# Nanobody replacements against an antibiotic biosynthesis monooxygenase

The target is an antibiotic biosynthesis monooxygenase from Pseudomonadota, possibly a single domain of that protein.

Target sequence: MAIKFIVAVITAESGHADVVQKTLEAAVPVVRQEPGCLQYELHHDQSKPGRFVMVEQWQDAEALKLHSEAPAFRQLSGVLNGRASLDILDLAKIV

Its site centres on the stretch from Arg32 to Tyr40, where a helix passes through a loop containing Pro35 into a strand. Alongside lie the loop residues Gln59 and Asp60 and the helical Glu62, Ala63 and Leu66.

Starting nanobody: QVQLVESGGGLVQAGGSLRLSCAASGYISSISTMGWYRQAPGKERELVAGIGGDGSSTYYADSVKGRFTISRDNAKNTVYLQMNSLKPEDTAVYYCAAKDYTGSGYSYWGQGTQVTVSS

Predicted complex (target, then binder):
């Protein structure tokens, strides 16, 4: 089973950067304890205020599916809806 | 320091069952999520099953769903893998692993226990 490499780019709408950041920060420790989570690291884009990047690895597609159905993700998605845009990069490792 | 010690591996005929145990000791307050990896000859190590600290979240690889069950007894700091309907392709070294509270991914590892399934 191939490890899933994900980069999620979260861009907060004007006036929402603080709540978006705090929501993402709160999710990190919970998501990291998901058994199929291998990496979940939150970054701020230093050149773009209010743009955040989550660097993720998941054991396989099933682990990622379970994450998408988990209460922590549903909660995060609910807060981000209307406050941020989300761009998911589903990556295949070349080297 | 956290130590993970596996037991319960062995030789079994196809269709049989084994129960693996992983006892955690040392500074166990620093770990929560635990799991079982396996590594077959010539293959990369894969997460077979995982369980959250309170026992409510589980993960199973597709190849073992319905046959393997992970559980934990937090009073004994022990995680179990009940392996039923074993197949020759389940032959591997099985490693207990644990996540620390602050890290994503598994950072503590046992020495491994051999499981061999004969046809």
């Amino acid at each position: 089973m191939a490890i899933k490499f994900i980069v999620a780019v979260i861009t907060a709408e004007s006036g929402h950067a603080d709540v978006v950041q705090k929501t993402l920060e709160a999710a990190v420790p919970v998501v990291r304890q998901e058994p199929g989570c291998l990496q979940y690291e939150l970054h701020h884009d230093q050149s773009k205020p209010g743009r955040f990047v989550m660097v993720e690895q998941w054991q396989d597609a099933e682990a990622l599916k379970l994450h998408s159905e988990a209460p922590a993700f549903r909660q995060l998605s609910g807060v981000l809806n209307g406050r941020a845009s989300l761009d998911i990069l589903d990556l295949a490792k070349i080297v | 320091q956290v130590q993970l010690v596996e037991s319960g591996g062995g030789l079994v005929q196809a269709g049989g069952s084994l129960r693996l145990s992983c006892a955690a000791s040392g500074y166990i307050s620093s770990i929560s999520t635990m799991g079982w990896y396996r590594q077959a000859p010539g293959k990369e190590r894969e997460l077979v099953a995982g369980i959250g600290g309170d026992g409510s979240s589980t993960y199973y690889a597709d190849s073992v769903k319905g046959r393997f069950t992970i559980s934990r007894d937090n009073a004994k700091n022990t995680v179990y893998l009940q392996m039923n309907s074993l197949k020759p392709e389940d032959t591997a070294v099985y490693y207990c692993a644990a996540k620390d509270y602050t890290g994503s991914g598994y950072s503590y590892w046992g020495q491994g226990t051999q499981v061999t399934v004969s046809s």

Numbering is sequential along each chain and follows no antibody scheme. Every replacement is in the nanobody, and each design is built on and compared with the running best, initially the starting sequence. All structures and binding outcomes are computed, not measured.

## G52N and S104A

With G52N in CDR2 and S104A in CDR3, the design is predicted to bind better. Ser104 donated or accepted a hydrogen bond at the backbone of target Tyr40; alanine gives this up and nestles against target Arg32, Cys37, Leu38 and Gln39. Asn52 only grazes the target, while binder Lys99 gains contact with Pro35 and Gly103 bonds to Gln33. CDR3 may sit more snugly, though neither replacement is isolated. Both are carried forward.

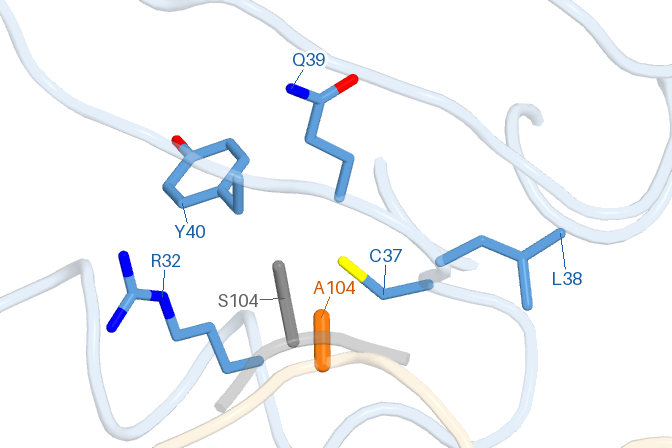
S104A beside target Arg32, Cys37, Leu38, Gln39 and Tyr40, with the old side chain gray, the new one orange and target residues blue. Only one of the repeated predictions is pictured each time, with dashes for its possible hydrogen bonds; the text follows the consensus of the predictions, so the two can differ.

## T33H and G103E

This design pairs T33H in CDR1 with G103E in CDR3 and is far less likely to bind, by the model. No reliable complex emerges. Binder Thr33 hydrogen-bonded to target Gln33, as did the backbone of Gly103, and larger side chains may not fit so close to it.

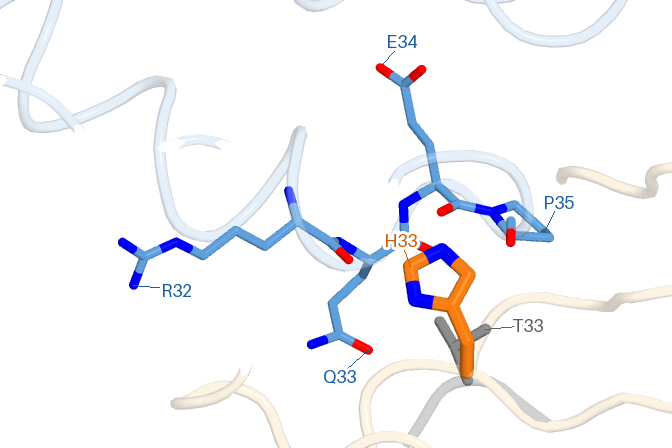
T33H, overlaid on the earlier pose, with target Arg32 to Pro35.

## Y59R and T102V

Combining Y59R in CDR2 with T102V in CDR3 gives much weaker predicted binding and an uncertain placement. Binder Tyr59 lay against target Gln59, Asp60 and Ala63, a surface that may suit charged arginine poorly. Thr102 bonded to target Arg32 through its backbone, which valine retains, so suspicion leans toward Y59R.

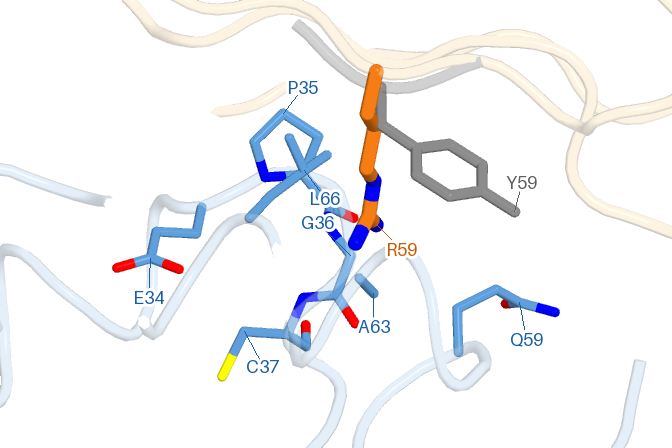
Y59R, overlaid on the earlier pose, near target Pro35, Gln59, Ala63 and Leu66.

## S32N and K99Y

The design carrying S32N in CDR1 and K99Y in CDR3 is predicted to bind far worse. The model finds no settled arrangement. Binder Ser32 was marginal, but Lys99 hydrogen-bonded to the backbone of target Arg32, Glu34 and Cys37. An ammonium group can serve several carbonyls at once, which tyrosine probably cannot imitate.

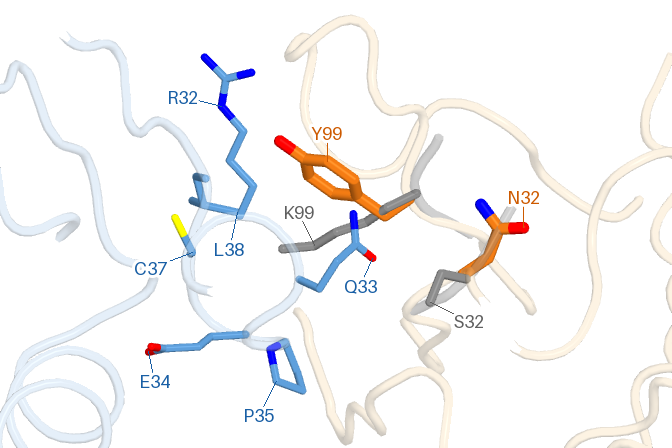
K99Y and S32N, overlaid on the earlier pose, with target Arg32 to Pro35, Cys37 and Leu38.

## T58I and Y101L

Introducing T58I in CDR2 and Y101L in CDR3 makes binding more likely, by the model. Ile58 skims target Pro35 and Leu66 much as threonine did. Leu101 loses the backbone bond to target Gln33 in this structure, as does binder Gly103. The contacts do not explain the gain, but both replacements join the running best.

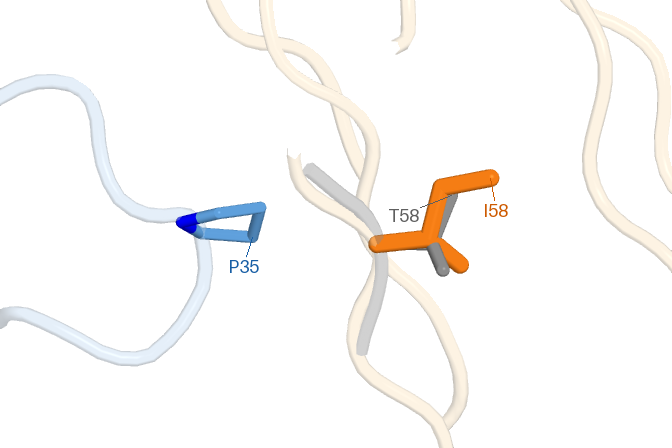
T58I beside target Pro35.

## I51F and Y59F

With I51F and Y59F, both in CDR2, the nanobody is predicted to bind much more weakly. Phe51 remains peripheral. Lacking the hydroxyl, Phe59 loses the bond to target Asp60 and rests on Pro35, Glu62 and Ala63. Binder Thr33 also loses much of its hold on target Gln33, suggesting a disturbance beyond the hydroxyl alone.

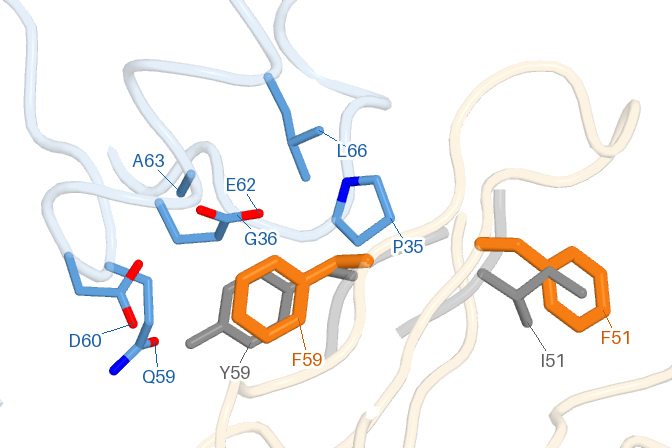
Y59F and I51F near target Pro35, Gln59, Asp60, Glu62, Ala63 and Leu66.

## G50S, S57N, D100N and G103S

G50S and S57N in CDR2, with D100N and G103S in CDR3, leave the design far less likely to bind, by the model. Ser50 and Asn57 now press on target Pro35, while positions 100 and 103 keep their earlier contacts. No lost contact accounts for the decline; crowding at the proline or the loss of glycine flexibility might.

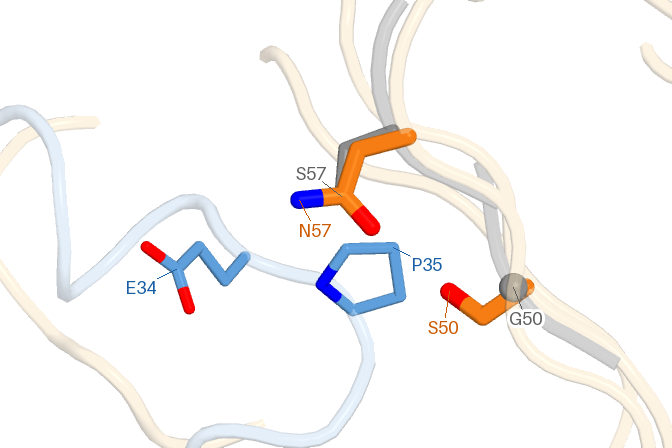
S57N and G50S beside target Glu34 and Pro35.

## G50V and N52I

Predicted binding is far worse with G50V and N52I in CDR2. Both original residues lay at the fringe of target Pro35, and the new design has no dependable placement. Branched side chains may need more room than this loop leaves.

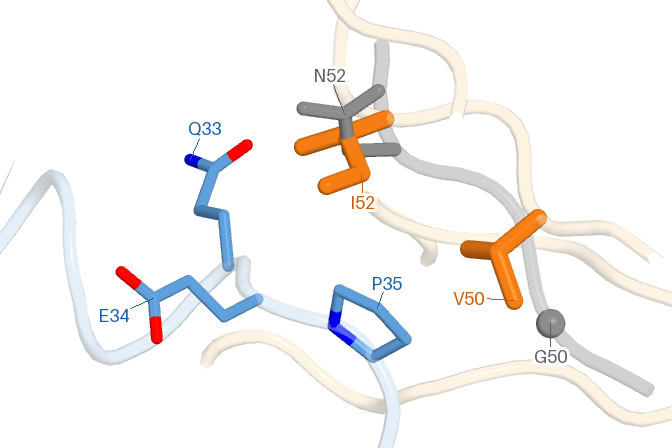
N52I and G50V with target Gln33, Glu34 and Pro35.

## L101E and T102I

The CDR3 replacements L101E and T102I are predicted to leave binding about the same. Glu101 makes a backbone bond to target Gln33, and Ile102 preserves the one to Arg32. Main-chain contacts plausibly explain why such different side chains are tolerated. The running best is unchanged.

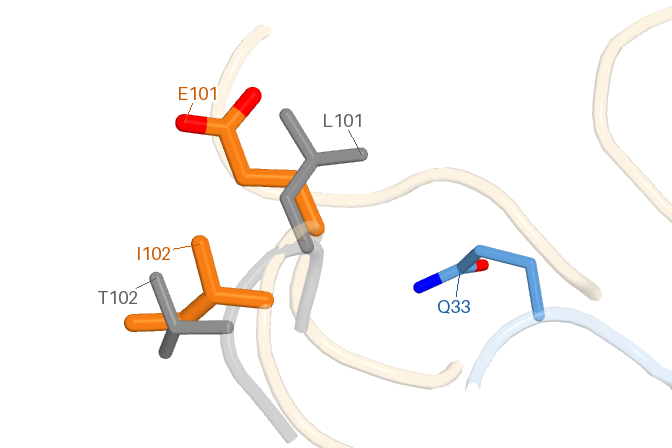
T102I and L101E beside target Gln33.

## G50W and I58V

A design with G50W and I58V in CDR2 is predicted to bind far more weakly. The model cannot place it with confidence. Valine merely trims a peripheral residue, whereas tryptophan puts a large ring where glycine just reached target Pro35, making G50W the likelier cause.

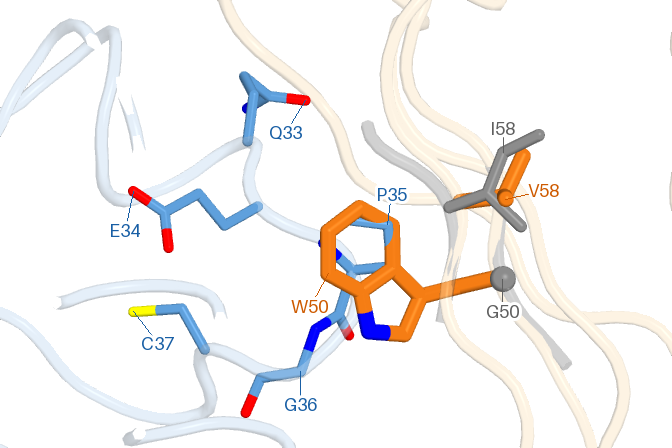
G50W and I58V, overlaid on the earlier pose, with target Gln33 to Cys37.

## T33H and N52V

When T33H in CDR1 accompanies N52V in CDR2, binding is much less likely, by the model. No trustworthy complex forms. Histidine again displaces the threonine that bonded to target Gln33, and valine removes a polar amide near the same residue. Either could be responsible.

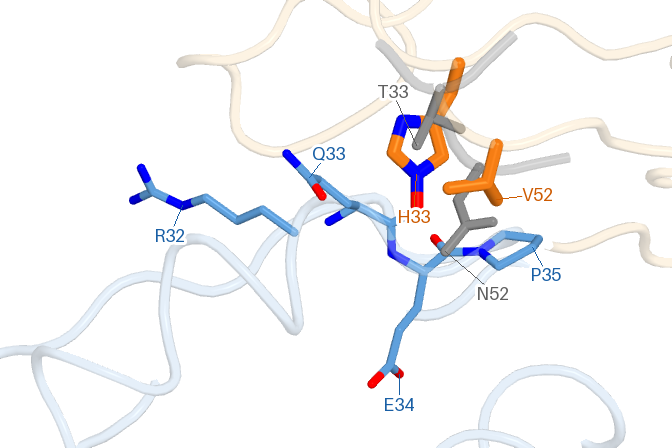
T33H and N52V with target Arg32 to Pro35.

## S32A, I51T, N52Y and G103L

Together, S32A, I51T, N52Y and G103L, spread over all the CDRs, are predicted to bind far worse. The placement becomes uncertain, although each original residue only brushed target Arg32, Gln33 or Pro35. The added bulk of tyrosine and leucine is a possible cause.

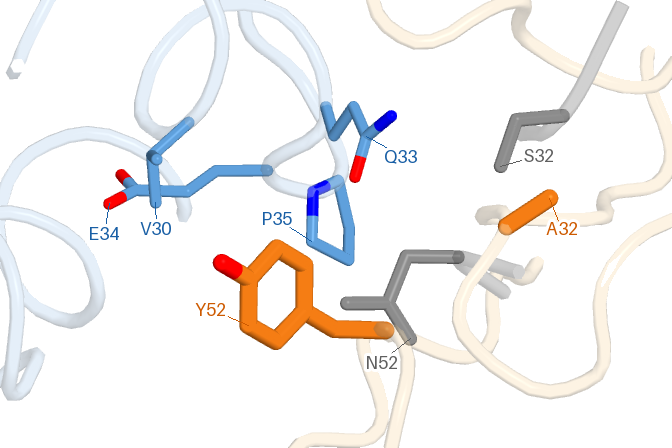
N52Y and S32A near target Val30, Gln33, Glu34 and Pro35.

## T33S, S57D, Y59W and G103L

With T33S, S57D, Y59W and G103L, predicted binding is much weaker and no clear complex appears. Serine lacks the methyl group of binder Thr33, which lay against target Gln33 and Pro35, and aspartate brings negative charge near target Glu34. Tryptophan and leucine enlarge positions 59 and 103. These effects cannot be separated.

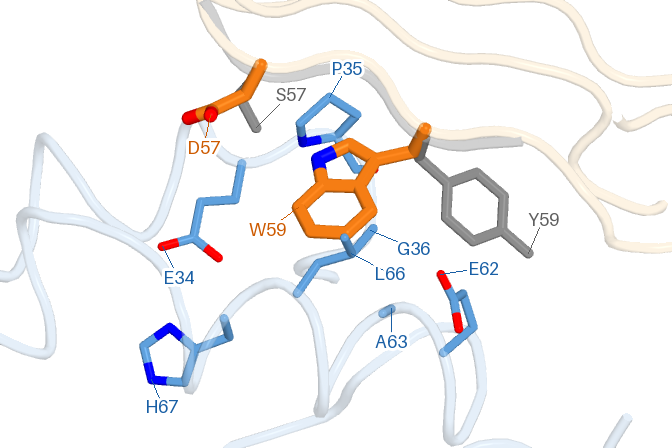
Y59W and S57D, overlaid on the earlier pose, near target Glu34, Pro35, Glu62, Ala63 and Leu66.

## I28T, S32G, G53K and T102R

The design combining I28T and S32G in CDR1, G53K in CDR2 and T102R in CDR3 is predicted to bind more tightly. Thr28 and Lys53 make no lasting target contact, Gly32 stays marginal, and Arg102 keeps the backbone bond to target Arg32. Around target Gln33, binder Asn52 moves into contact and Gly103 regains its bond, while Thr33 loses some packing. The benefit may therefore be indirect, and all four replacements are carried forward.

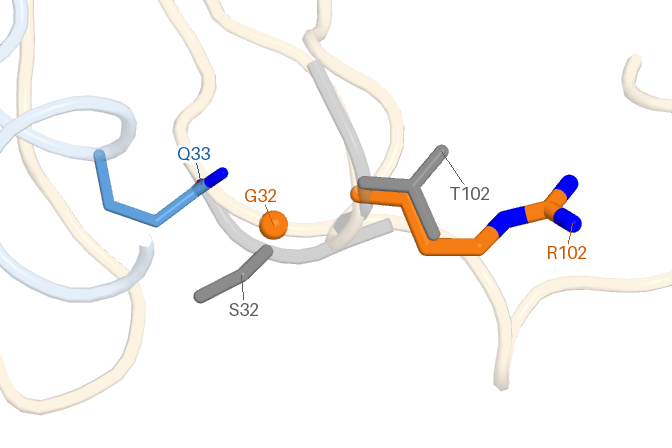
T102R and S32G beside target Gln33.

## S57R, D100K, A104M and Y106L

S57R in CDR2, with D100K, A104M and Y106L in CDR3, makes binding far less likely, by the model. Arg57 gains a bond to the backbone of target Leu66, and Lys100 keeps its backbone bond. However, Met104 leaves target Cys37 and Leu38 for Glu41, and Leu106 loses the tyrosine's bond to Pro35 and its contact with Leu38. Binder Arg102 also releases target Arg32, suggesting that CDR3 is unseated.

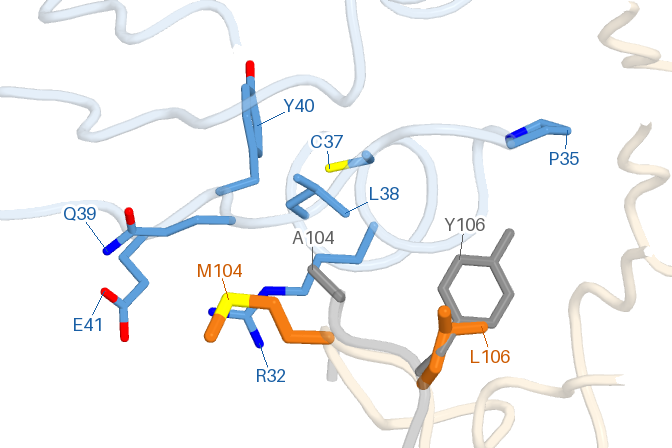
A104M and Y106L with target Arg32, Pro35 and Cys37 to Glu41.

## G32T and Y59M

Little changes in predicted binding with G32T in CDR1 and Y59M in CDR2. Met59 covers target Pro35, Ala63 and Leu66 without the bond to Asp60, so that bond appears dispensable here. Binder Thr32 and Lys53 engage target Gln33, perhaps offsetting bonds lost by Thr33 and Asp100. The running best stands.

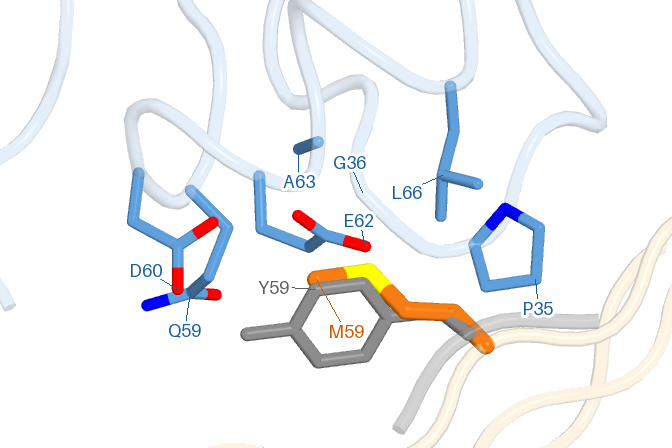
Y59M near target Pro35, Gln59, Asp60, Glu62, Ala63 and Leu66.

## K99W and Y106V

With K99W and Y106V in CDR3, the design is predicted to bind much worse. Trp99 only skirts the target loop, without lysine's hydrogen bonds, and Val106 has no lasting contact with target Pro35 or Leu38. Binder Arg102 also loses its bond to target Arg32, consistent with a general loosening of CDR3.

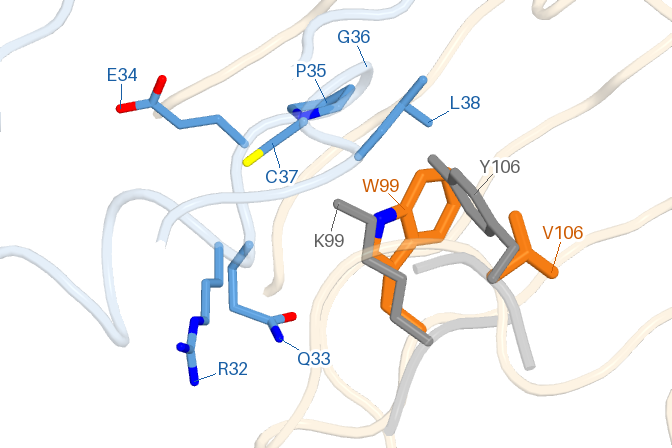
K99W and Y106V with target Arg32 to Leu38.

## The final design and what the target favors

The overall best design carries I28T, S32G, G52N, G53K, T58I, Y101L, T102R and S104A. It is predicted to bind far better than the start, with a confidently modelled interface.

Final nanobody: QVQLVESGGGLVQAGGSLRLSCAASGYTSSIGTMGWYRQAPGKERELVAGINKDGSSIYYADSVKGRFTISRDNAKNTVYLQMNSLKPEDTAVYYCAAKDLRGAGYSYWGQGTQVTVSS

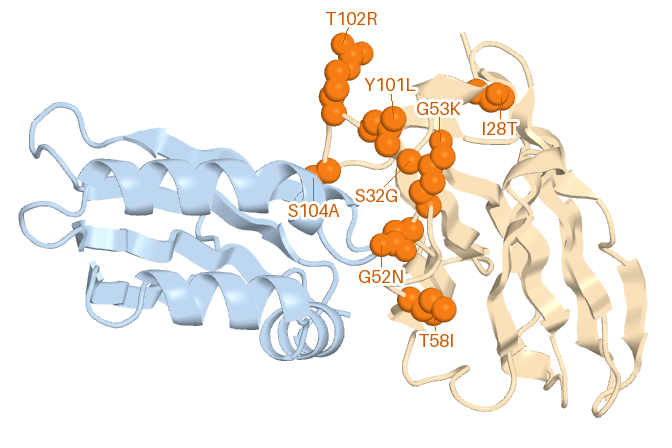
The final complex, with the target pale blue, the nanobody pale orange and side chains differing from the start as orange spheres.

The predictions favor a binder that satisfies the exposed backbone of target Arg32 to Cys37 and fits closely around Pro35. Lys99 supplies hydrogen bonds to that backbone, Thr33 holds target Gln33, and Tyr106 bonds to Pro35 while resting on Leu38. Binder residues 100 to 103 contribute through their main chain, and positions 101 and 102 accept varied side chains.

Elsewhere in the binder, the predictions favor glycine at 50 and 103, asparagine at 52 and a small residue such as alanine at 104. Position 59 suits tyrosine, or apparently methionine, against target Pro35, Ala63 and Leu66. Framework Lys65 forms a salt bridge with target Glu62, although its contribution is untested.

The changes to avoid are aromatic residues at 99, short aliphatic ones at 106, replacement of Thr33, bulky hydrophobic groups at 52 and any side chain at 50 or 103. Since replacements were always made in groups, these preferences are inferred from recurring patterns.